The binder covered a surface of bacterial purine nucleoside phosphorylase formed mostly by loops and helices, where histidine, methionine and tryptophan side chains lay among charged arginines and glutamates. All structures and binding changes described here came from computation, not experiment.

Target sequence: MAAGYRHAAPIPGVTHAVTTRHGPAFGRVGTDEATAQAAAECAAHLRMDGTAWAHQMHGDVVLRATRHGLAGQADALWTTTPGLLLAGRSADCPIILVAGRRTDDTPVVGFAHASWRSTVQGITRNLLQAMDARPASLRAIIAPSAGPCCYEVGPEVREAALAALGPQAAAFFRSGHSDQENFDLWAANEAQLRAGGVAAERIQNMRVCTICQGRDFWSWRRQKEAAGRFAGLIGLG

Starting 82-residue minibinder: MKEFKGISEKEYEKHRENFEKFLKIIEKAAEKAKGKSFNKEEIFFNEVIDYAKKNGNPELYILFEKYLPELFEAFREILKEL

The predicted pose of the binder on its target:
Amino acid sequence: MAAGYRHAAPIPGVTHAVTTRHGPAFGRVGTDEATAQAAAECAAHLRMDGTAWAHQMHGDVVLRATRHGLAGQADALWTTTPGLLLAGRSADCPIILVAGRRTDDTPVVGFAHASWRSTVQGITRNLLQAMDARPASLRAIIAPSAGPCCYEVGPEVREAALAALGPQAAAFFRSGHSDQENFDLWAANEAQLRAGGVAAERIQNMRVCTICQGRDFWSWRRQKEAAGRFAGLIGLG
Amino acid sequence: MKEFKGISEKEYEKHRENFEKFLKIIEKAAEKAKGKSFNKEEIFFNEVIDYAKKNGNPELYILFEKYLPELFEAFREILKEL
């Protein structure tokens, strides 16, 4: 019995979910018809008016979404539009879901697709800046993703992280099973959330490693080019 | 010359310049990955992203994602020859 959607703890006024590999079938590319169909299916299932998504580029660009459809090339989207679901697609990369209220009390939500490249470029920090929400109002969810138990990387990743994030980024790397290190993307993005003012008790890490949980989640590391995509979803309403 | 099994002649011609760039990128990535037991697919992935960003060519990366299986098949075939 495999559920198509998983949910973290509720956030009042906010719809959020994570699809599984038993749920809507997202495509690899933002322009795929499969992605558009899965996005529409998610909106219908979650009783939202539509879904916005991006063509994710492993970069640091954040866009505002205001309507159903492909918003553009970005690794994060945010919105204040009621009834608009946002979908970040993944197979191992963390999808960071964020909700808050802007200084004028307008509700705001967003997601960041936090690949290792996007993480070291500060995509989660950039999302928080774009949302411009009061820090005390912020809540975040880290969706199922490659965990520190499994996410083995080469030394070039450590070098990029130290160069971009400073020497404290060394704390996100651990000895693995091989002569490679494991990159703790959960910790790295949690640090960006906390630096942006999200209190630790308001960060909900679902703590599911997609590499370990291949029955329920797509994983690039496990399936390579055969991997589909699941989505982290967030919307107002 | 058809280095990409599974891509039609019409599709290849539509994106000829970028597919020719993929051949060069694959050869470079295969040479870097030669003899490694780990991270070979990541090396190819990285070469494509780095090339697309350096040259301001997001269309290349979009095409890469679209034809991911076909391009990785080509990468593995060239890697076997090295």

The binder's second helix lay against target His58 and Arg117, while its third ran from target His55 and Met57 to Arg28, Trp220 and Glu225. Every swap was made in the binder, each time on the best design so far, called the parent.

The first variant changed phenylalanine 38 to lysine, isoleucine 62 to leucine, leucine 68 to tryptophan and proline 69 to glutamate, and predicted affinity decreased sharply. Leu68 and Pro69 had rested against target Arg28 and Glu225. Added bulk and negative charge may have fitted poorly there, but no reliable pose emerged to show it.

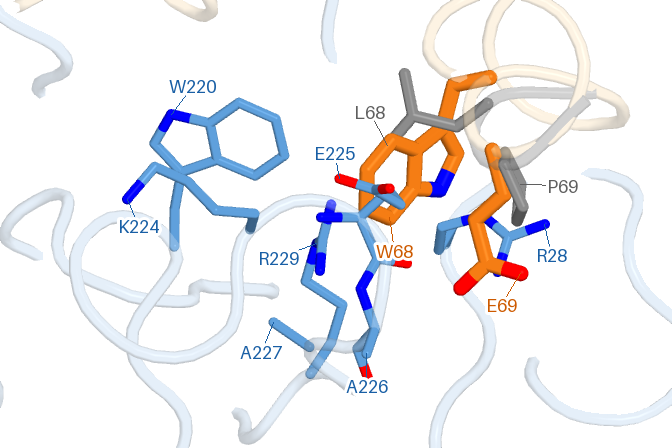
Leucine 68 to tryptophan and proline 69 to glutamate are overlaid on the parent's pose near target Arg28, Trp220 and Glu225, with old side chains gray, new ones orange and target residues blue. Only one of the repeated predictions is pictured each time, with dashes for its possible hydrogen bonds; the text counts only contacts that most of the models share.

Changing glutamate 41 to phenylalanine and isoleucine 62 to leucine was predicted to weaken binding greatly. Glu41, in the second helix, had touched target Lys224, and Ile62, in the third, target His55. Losing an acid beside a lysine could be costly, though the variant could not be placed with confidence.

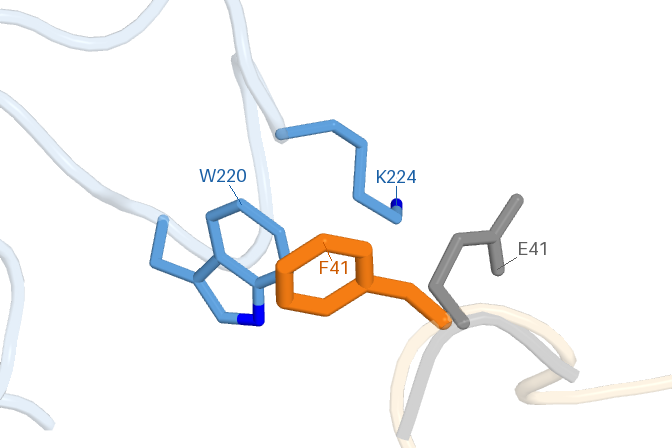
Glutamate 41 to phenylalanine is overlaid on the parent's pose beside target Trp220 and Lys224.

Swapping asparagine 46 to aspartate and leucine 68 to methionine was predicted to stabilize the complex, and this variant became the parent. In the second helix, position 46 traded a hydrogen bond to target Arg117 for a salt bridge, despite the like charge of target Glu156 nearby. Met68 kept leucine's target neighbors, Arg28, Trp220 and Glu225, while binder Phe45 gained contact with that tryptophan.

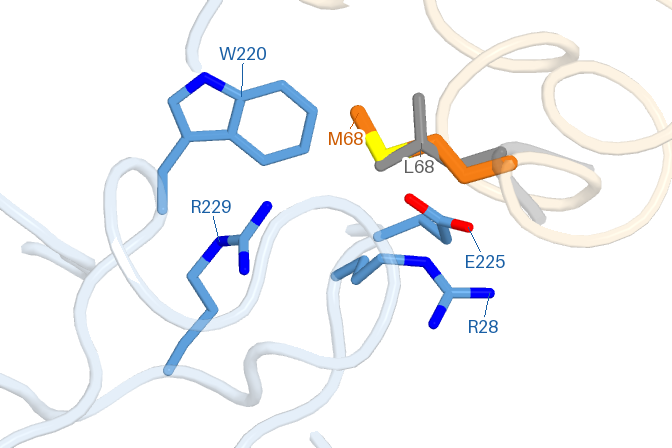
Leucine 68 to methionine is shown among target Arg28, Trp220 and Glu225.

Predicted affinity decreased on returning aspartate 46 to asparagine and changing isoleucine 62 to valine. The salt bridge to target Arg117 reverted to a hydrogen bond, and the shorter valine hardly reached target His55. Either loss could have been responsible.

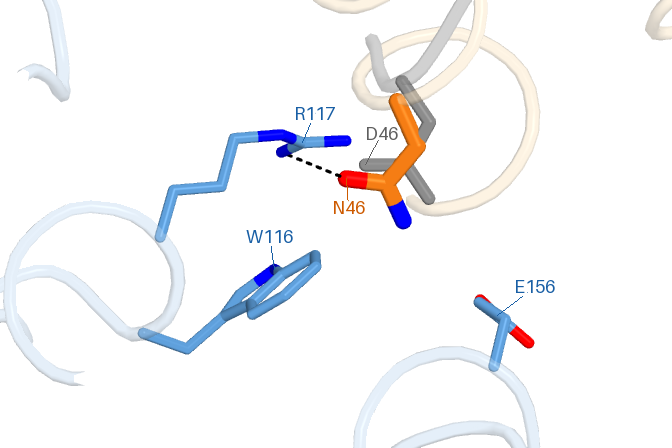
Aspartate 46 to asparagine appears with target Trp116, Arg117 and Glu156.

Taking methionine 68 to leucine and arginine 76 to glutamine was expected to hurt badly. No dependable pose was found. Since the starting design had accommodated leucine, suspicion fell on the third helix's Arg76, whose salt bridge to target Glu225 a neutral glutamine could not reproduce.

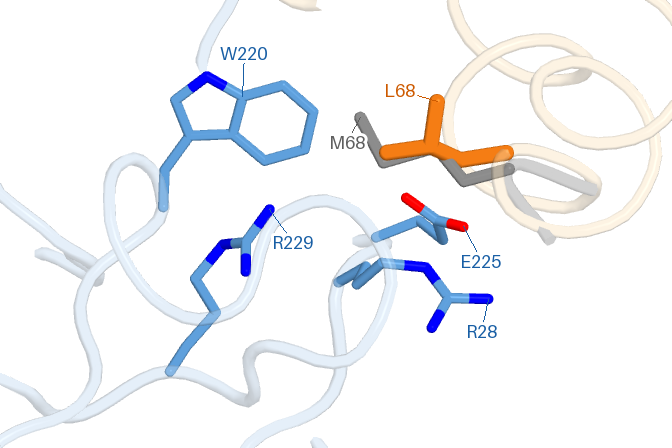
Methionine 68 to leucine is superimposed on the parent's pose near target Arg28, Trp220 and Glu225.

The next variant combined glutamate 41 to arginine, glutamate 42 to phenylalanine, proline 58 to phenylalanine and glutamate 65 to glutamine, and was predicted to destabilize the complex severely. In the parent, Glu41 had adjoined target Lys224, and Glu42 had bonded to target Trp220 and Arg221. Stripping acids from opposite this basic patch was a plausible cause, but the new pose was uncertain.

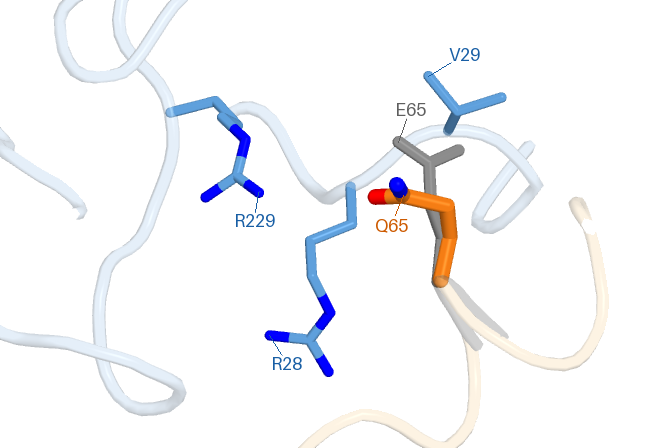
Glutamate 65 to glutamine is drawn with target Arg28, Val29 and Arg229.

With lysine 36 to arginine and phenylalanine 45 to methionine, predicted affinity increased, and both swaps were carried forward. Loop position 36 had no persistent target contact before or after. Met45 stayed against target Trp220 but left His58. Binder Lys53 moved its hydrogen bond from the target's His58 backbone to Gln121, while Ile62 reached target Met57 and Glu65 target Val29. A flexible methionine may have let the helices settle, though neither swap was tested alone.

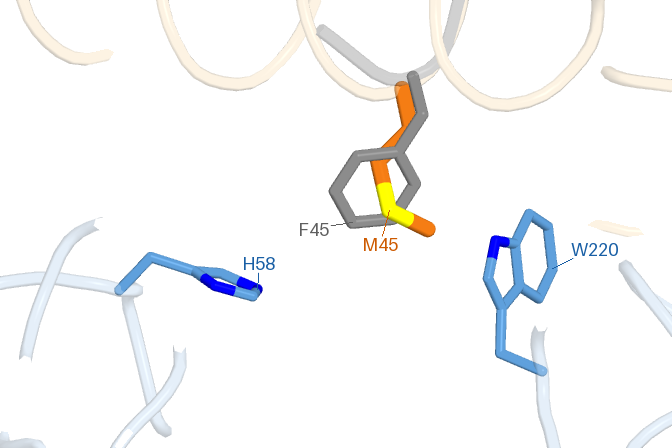
Phenylalanine 45 to methionine is shown with target His58 and Trp220.

Changing glutamate 41 to leucine and proline 58 to glutamate was predicted to weaken binding greatly. It removed both the acid beside target Lys224 and the third-helix proline resting on target Gln73. Without a trustworthy pose, the cause stayed open.

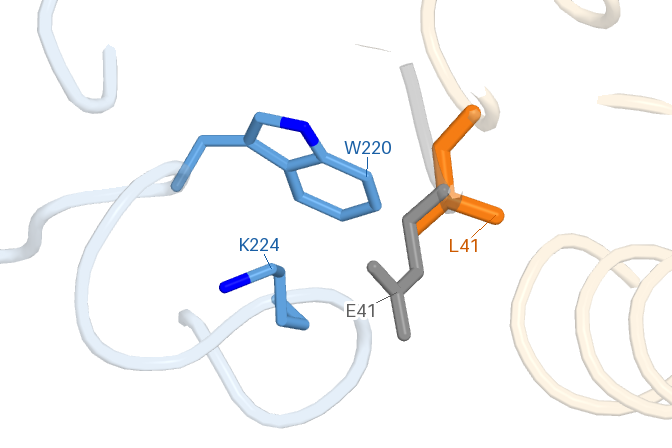
Glutamate 41 to leucine appears beside target Trp220 and Lys224.

Aspartate 46 to tryptophan, proline 58 to serine, phenylalanine 72 to valine and arginine 76 to histidine together brought a large decrease in predicted affinity. Trp46 lay against target His58, Trp116 and Arg117, and Ser58 hydrogen-bonded to target Gln73. Those gains apparently could not offset losing the salt bridges to target Arg117 and Glu225, along with the contacts that positions 45 and 72 had made with target Trp220.

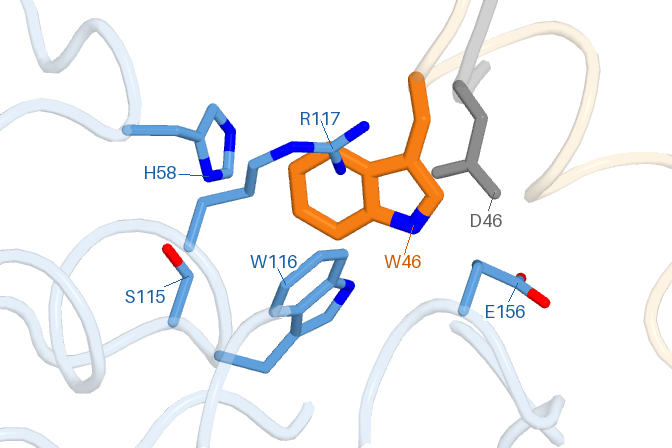
Aspartate 46 to tryptophan is shown among target His58, Trp116, Arg117 and Glu156.

A variant with asparagine 39 to glutamine, lysine 53 to glutamine, tyrosine 61 to phenylalanine and phenylalanine 72 to isoleucine was predicted to strengthen binding and became the parent. The longer Gln39 reached from its loop to target Arg221. Gln53, whose amide can both donate and accept hydrogen bonds, engaged the target's His58 backbone and Gln121 at once. Phe61 lost tyrosine's hydrogen bond but still covered target Met57 and His58, while Ile72 kept target Glu225 and gave up Trp220. The glutamines offered an attractive explanation, but none of these swaps was isolated.

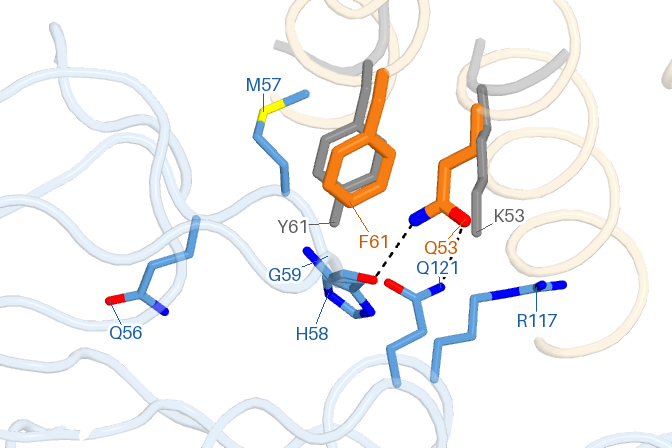
Tyrosine 61 to phenylalanine and lysine 53 to glutamine are drawn with target Met57, His58 and Gln121.

Swapping glutamate 42 to arginine and glutamate 65 to tyrosine was expected to hurt a great deal. Glu42 had formed a salt bridge with target Arg221, so reversing its charge probably introduced repulsion. The modelled placement was too uncertain to confirm that or to clear the tyrosine.

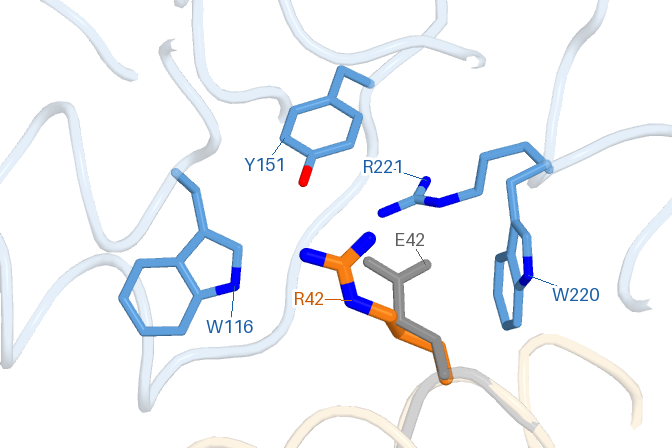
Glutamate 42 to arginine is overlaid on the parent's pose near target Trp220 and Arg221.

Predicted affinity decreased with glutamine 53 to asparagine and glutamate 65 to glycine. The shorter Asn53 bonded to the target's Met57 backbone in place of His58 and Gln121, and binder Ile62 slipped off that methionine. Gly65 kept the backbone hydrogen bond to target Arg28, although glycine may have loosened the third helix.

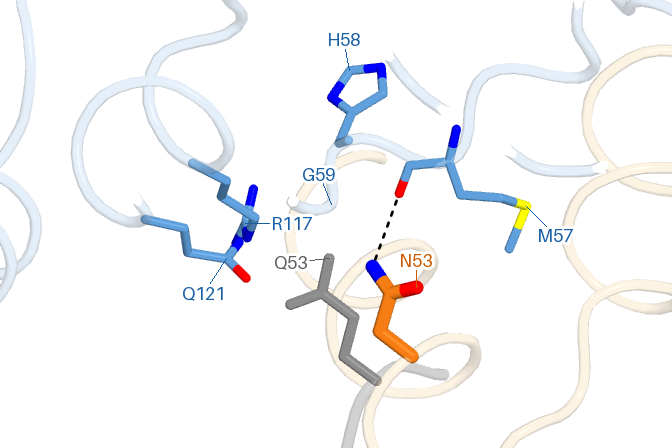
Glutamine 53 to asparagine appears with target Met57, His58 and Gln121.

At the same positions, glutamine 53 to histidine and glutamate 65 to lysine left predicted affinity about level, so the parent was retained. His53 switched partners just as asparagine had, while Lys65 held target Arg28 through its backbone and added a hydrogen bond to the target's Gln56 backbone. That bond, or lysine's greater liking for helices, might explain the difference from the previous variant.

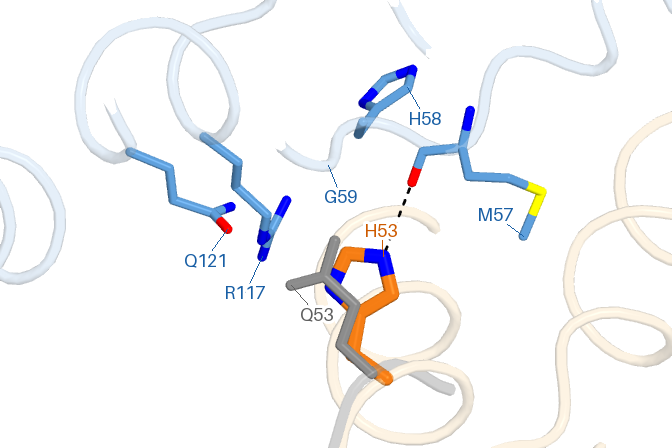
Glutamine 53 to histidine is shown near target Met57, His58 and Gln121.

Changing isoleucine 62 to valine, lysine 66 to glycine, isoleucine 72 to threonine and arginine 76 to serine was predicted to destabilize the complex greatly. Val62 lost target Met57, Gly66 lost the backbone bond to target Arg28, and Ser76 could not pair with target Glu225, though Thr72 still touched it. These losses along the third helix probably added up.

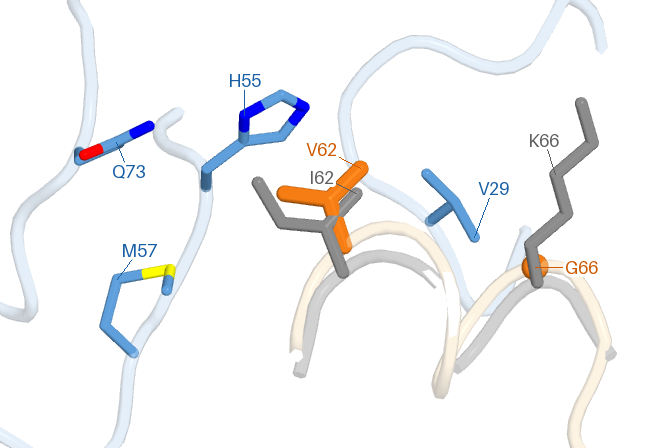
Isoleucine 62 to valine and lysine 66 to glycine are drawn with target Val29, His55 and Met57.

For glutamate 42 to proline with glutamine 53 to glutamate, predicted affinity decreased steeply. Neither new residue held a lasting contact, so position 42 released target Trp220 and Arg221, and position 53 target His58 and Gln121. Proline may have distorted the second helix, and a charged glutamate cannot donate hydrogen bonds as glutamine does.

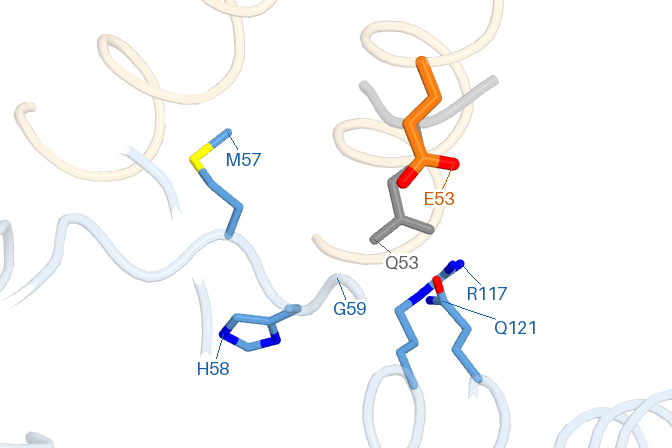
Glutamine 53 to glutamate appears beside target His58, Arg117 and Gln121.

Swapping phenylalanine 38 to leucine and aspartate 46 to glutamate was expected to make little difference, and the parent stayed. The longer Glu46 formed a salt bridge with target Arg117 and a hydrogen bond with target Trp116. However, Leu38 left target Gln180 and only grazed Glu152, and binder Gln53 lost target Gln121, so gains and losses may have cancelled.

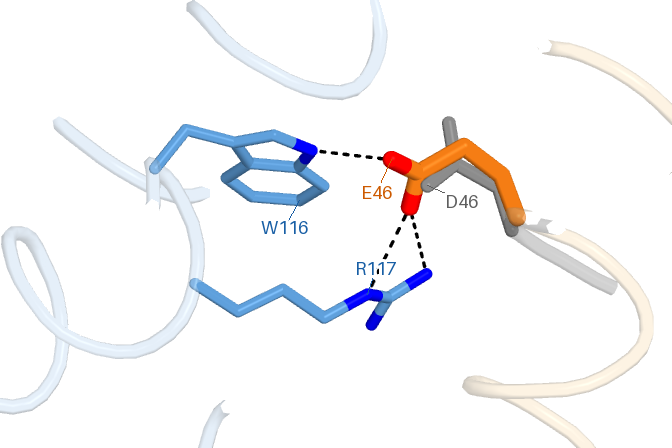
Aspartate 46 to glutamate is shown with target Trp116 and Arg117.

Glutamate 41 to asparagine, paired with isoleucine 62 to leucine, was predicted to weaken binding. Leu62 preserved the contacts with target His55 and Met57, whereas the short, neutral Asn41 scarcely reached target Trp220 and Lys224. That made position 41 the likelier cause, consistent with every other variant that replaced its glutamate.

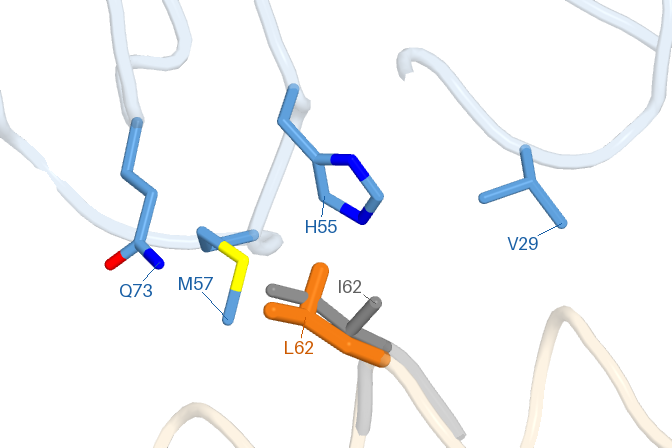
Isoleucine 62 to leucine is drawn beside target His55 and Met57.

The best design overall was the variant that introduced Gln39, Gln53, Phe61 and Ile72, having inherited Asp46, Met68, Arg36 and Met45. It had a confidently modelled interface and far higher predicted affinity than the start.

Final sequence: MKEFKGISEKEYEKHRENFEKFLKIIEKAAEKAKGRSFQKEEIFMDEVIDYAQKNGNPELFILFEKYMPELIEAFREILKEL

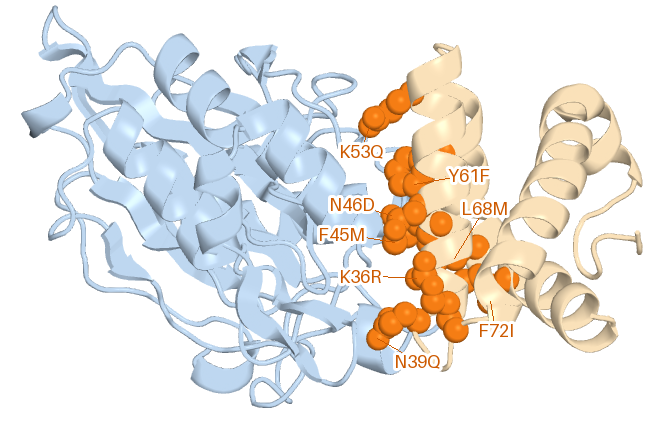
The whole final complex is shown with the target pale blue, the binder pale orange and side chains that differ from the start as orange spheres.

For this target, the predictions favored a binder with an acidic second helix: glutamates at 41 and 42 facing target Lys224 and Arg221, and aspartate or glutamate at 46 near target Arg117, which the untested Asp50 also engaged. They favored arginine at 76 opposite target Glu225, and glutamine at 53 to bridge the target's His58 backbone and Gln121. Among nonpolar residues, the preferred design placed methionines at 45 and 68 against target Trp220, with an aromatic ring at 61 and isoleucine at 62 over the target's loop from His55 to His58.

Because swaps always came in groups, these preferences remained inferences. With that caution, the predictions argued against removing or reversing the binder's paired charges, shortening position 62 to valine, and introducing glycine or proline into the contacting helices.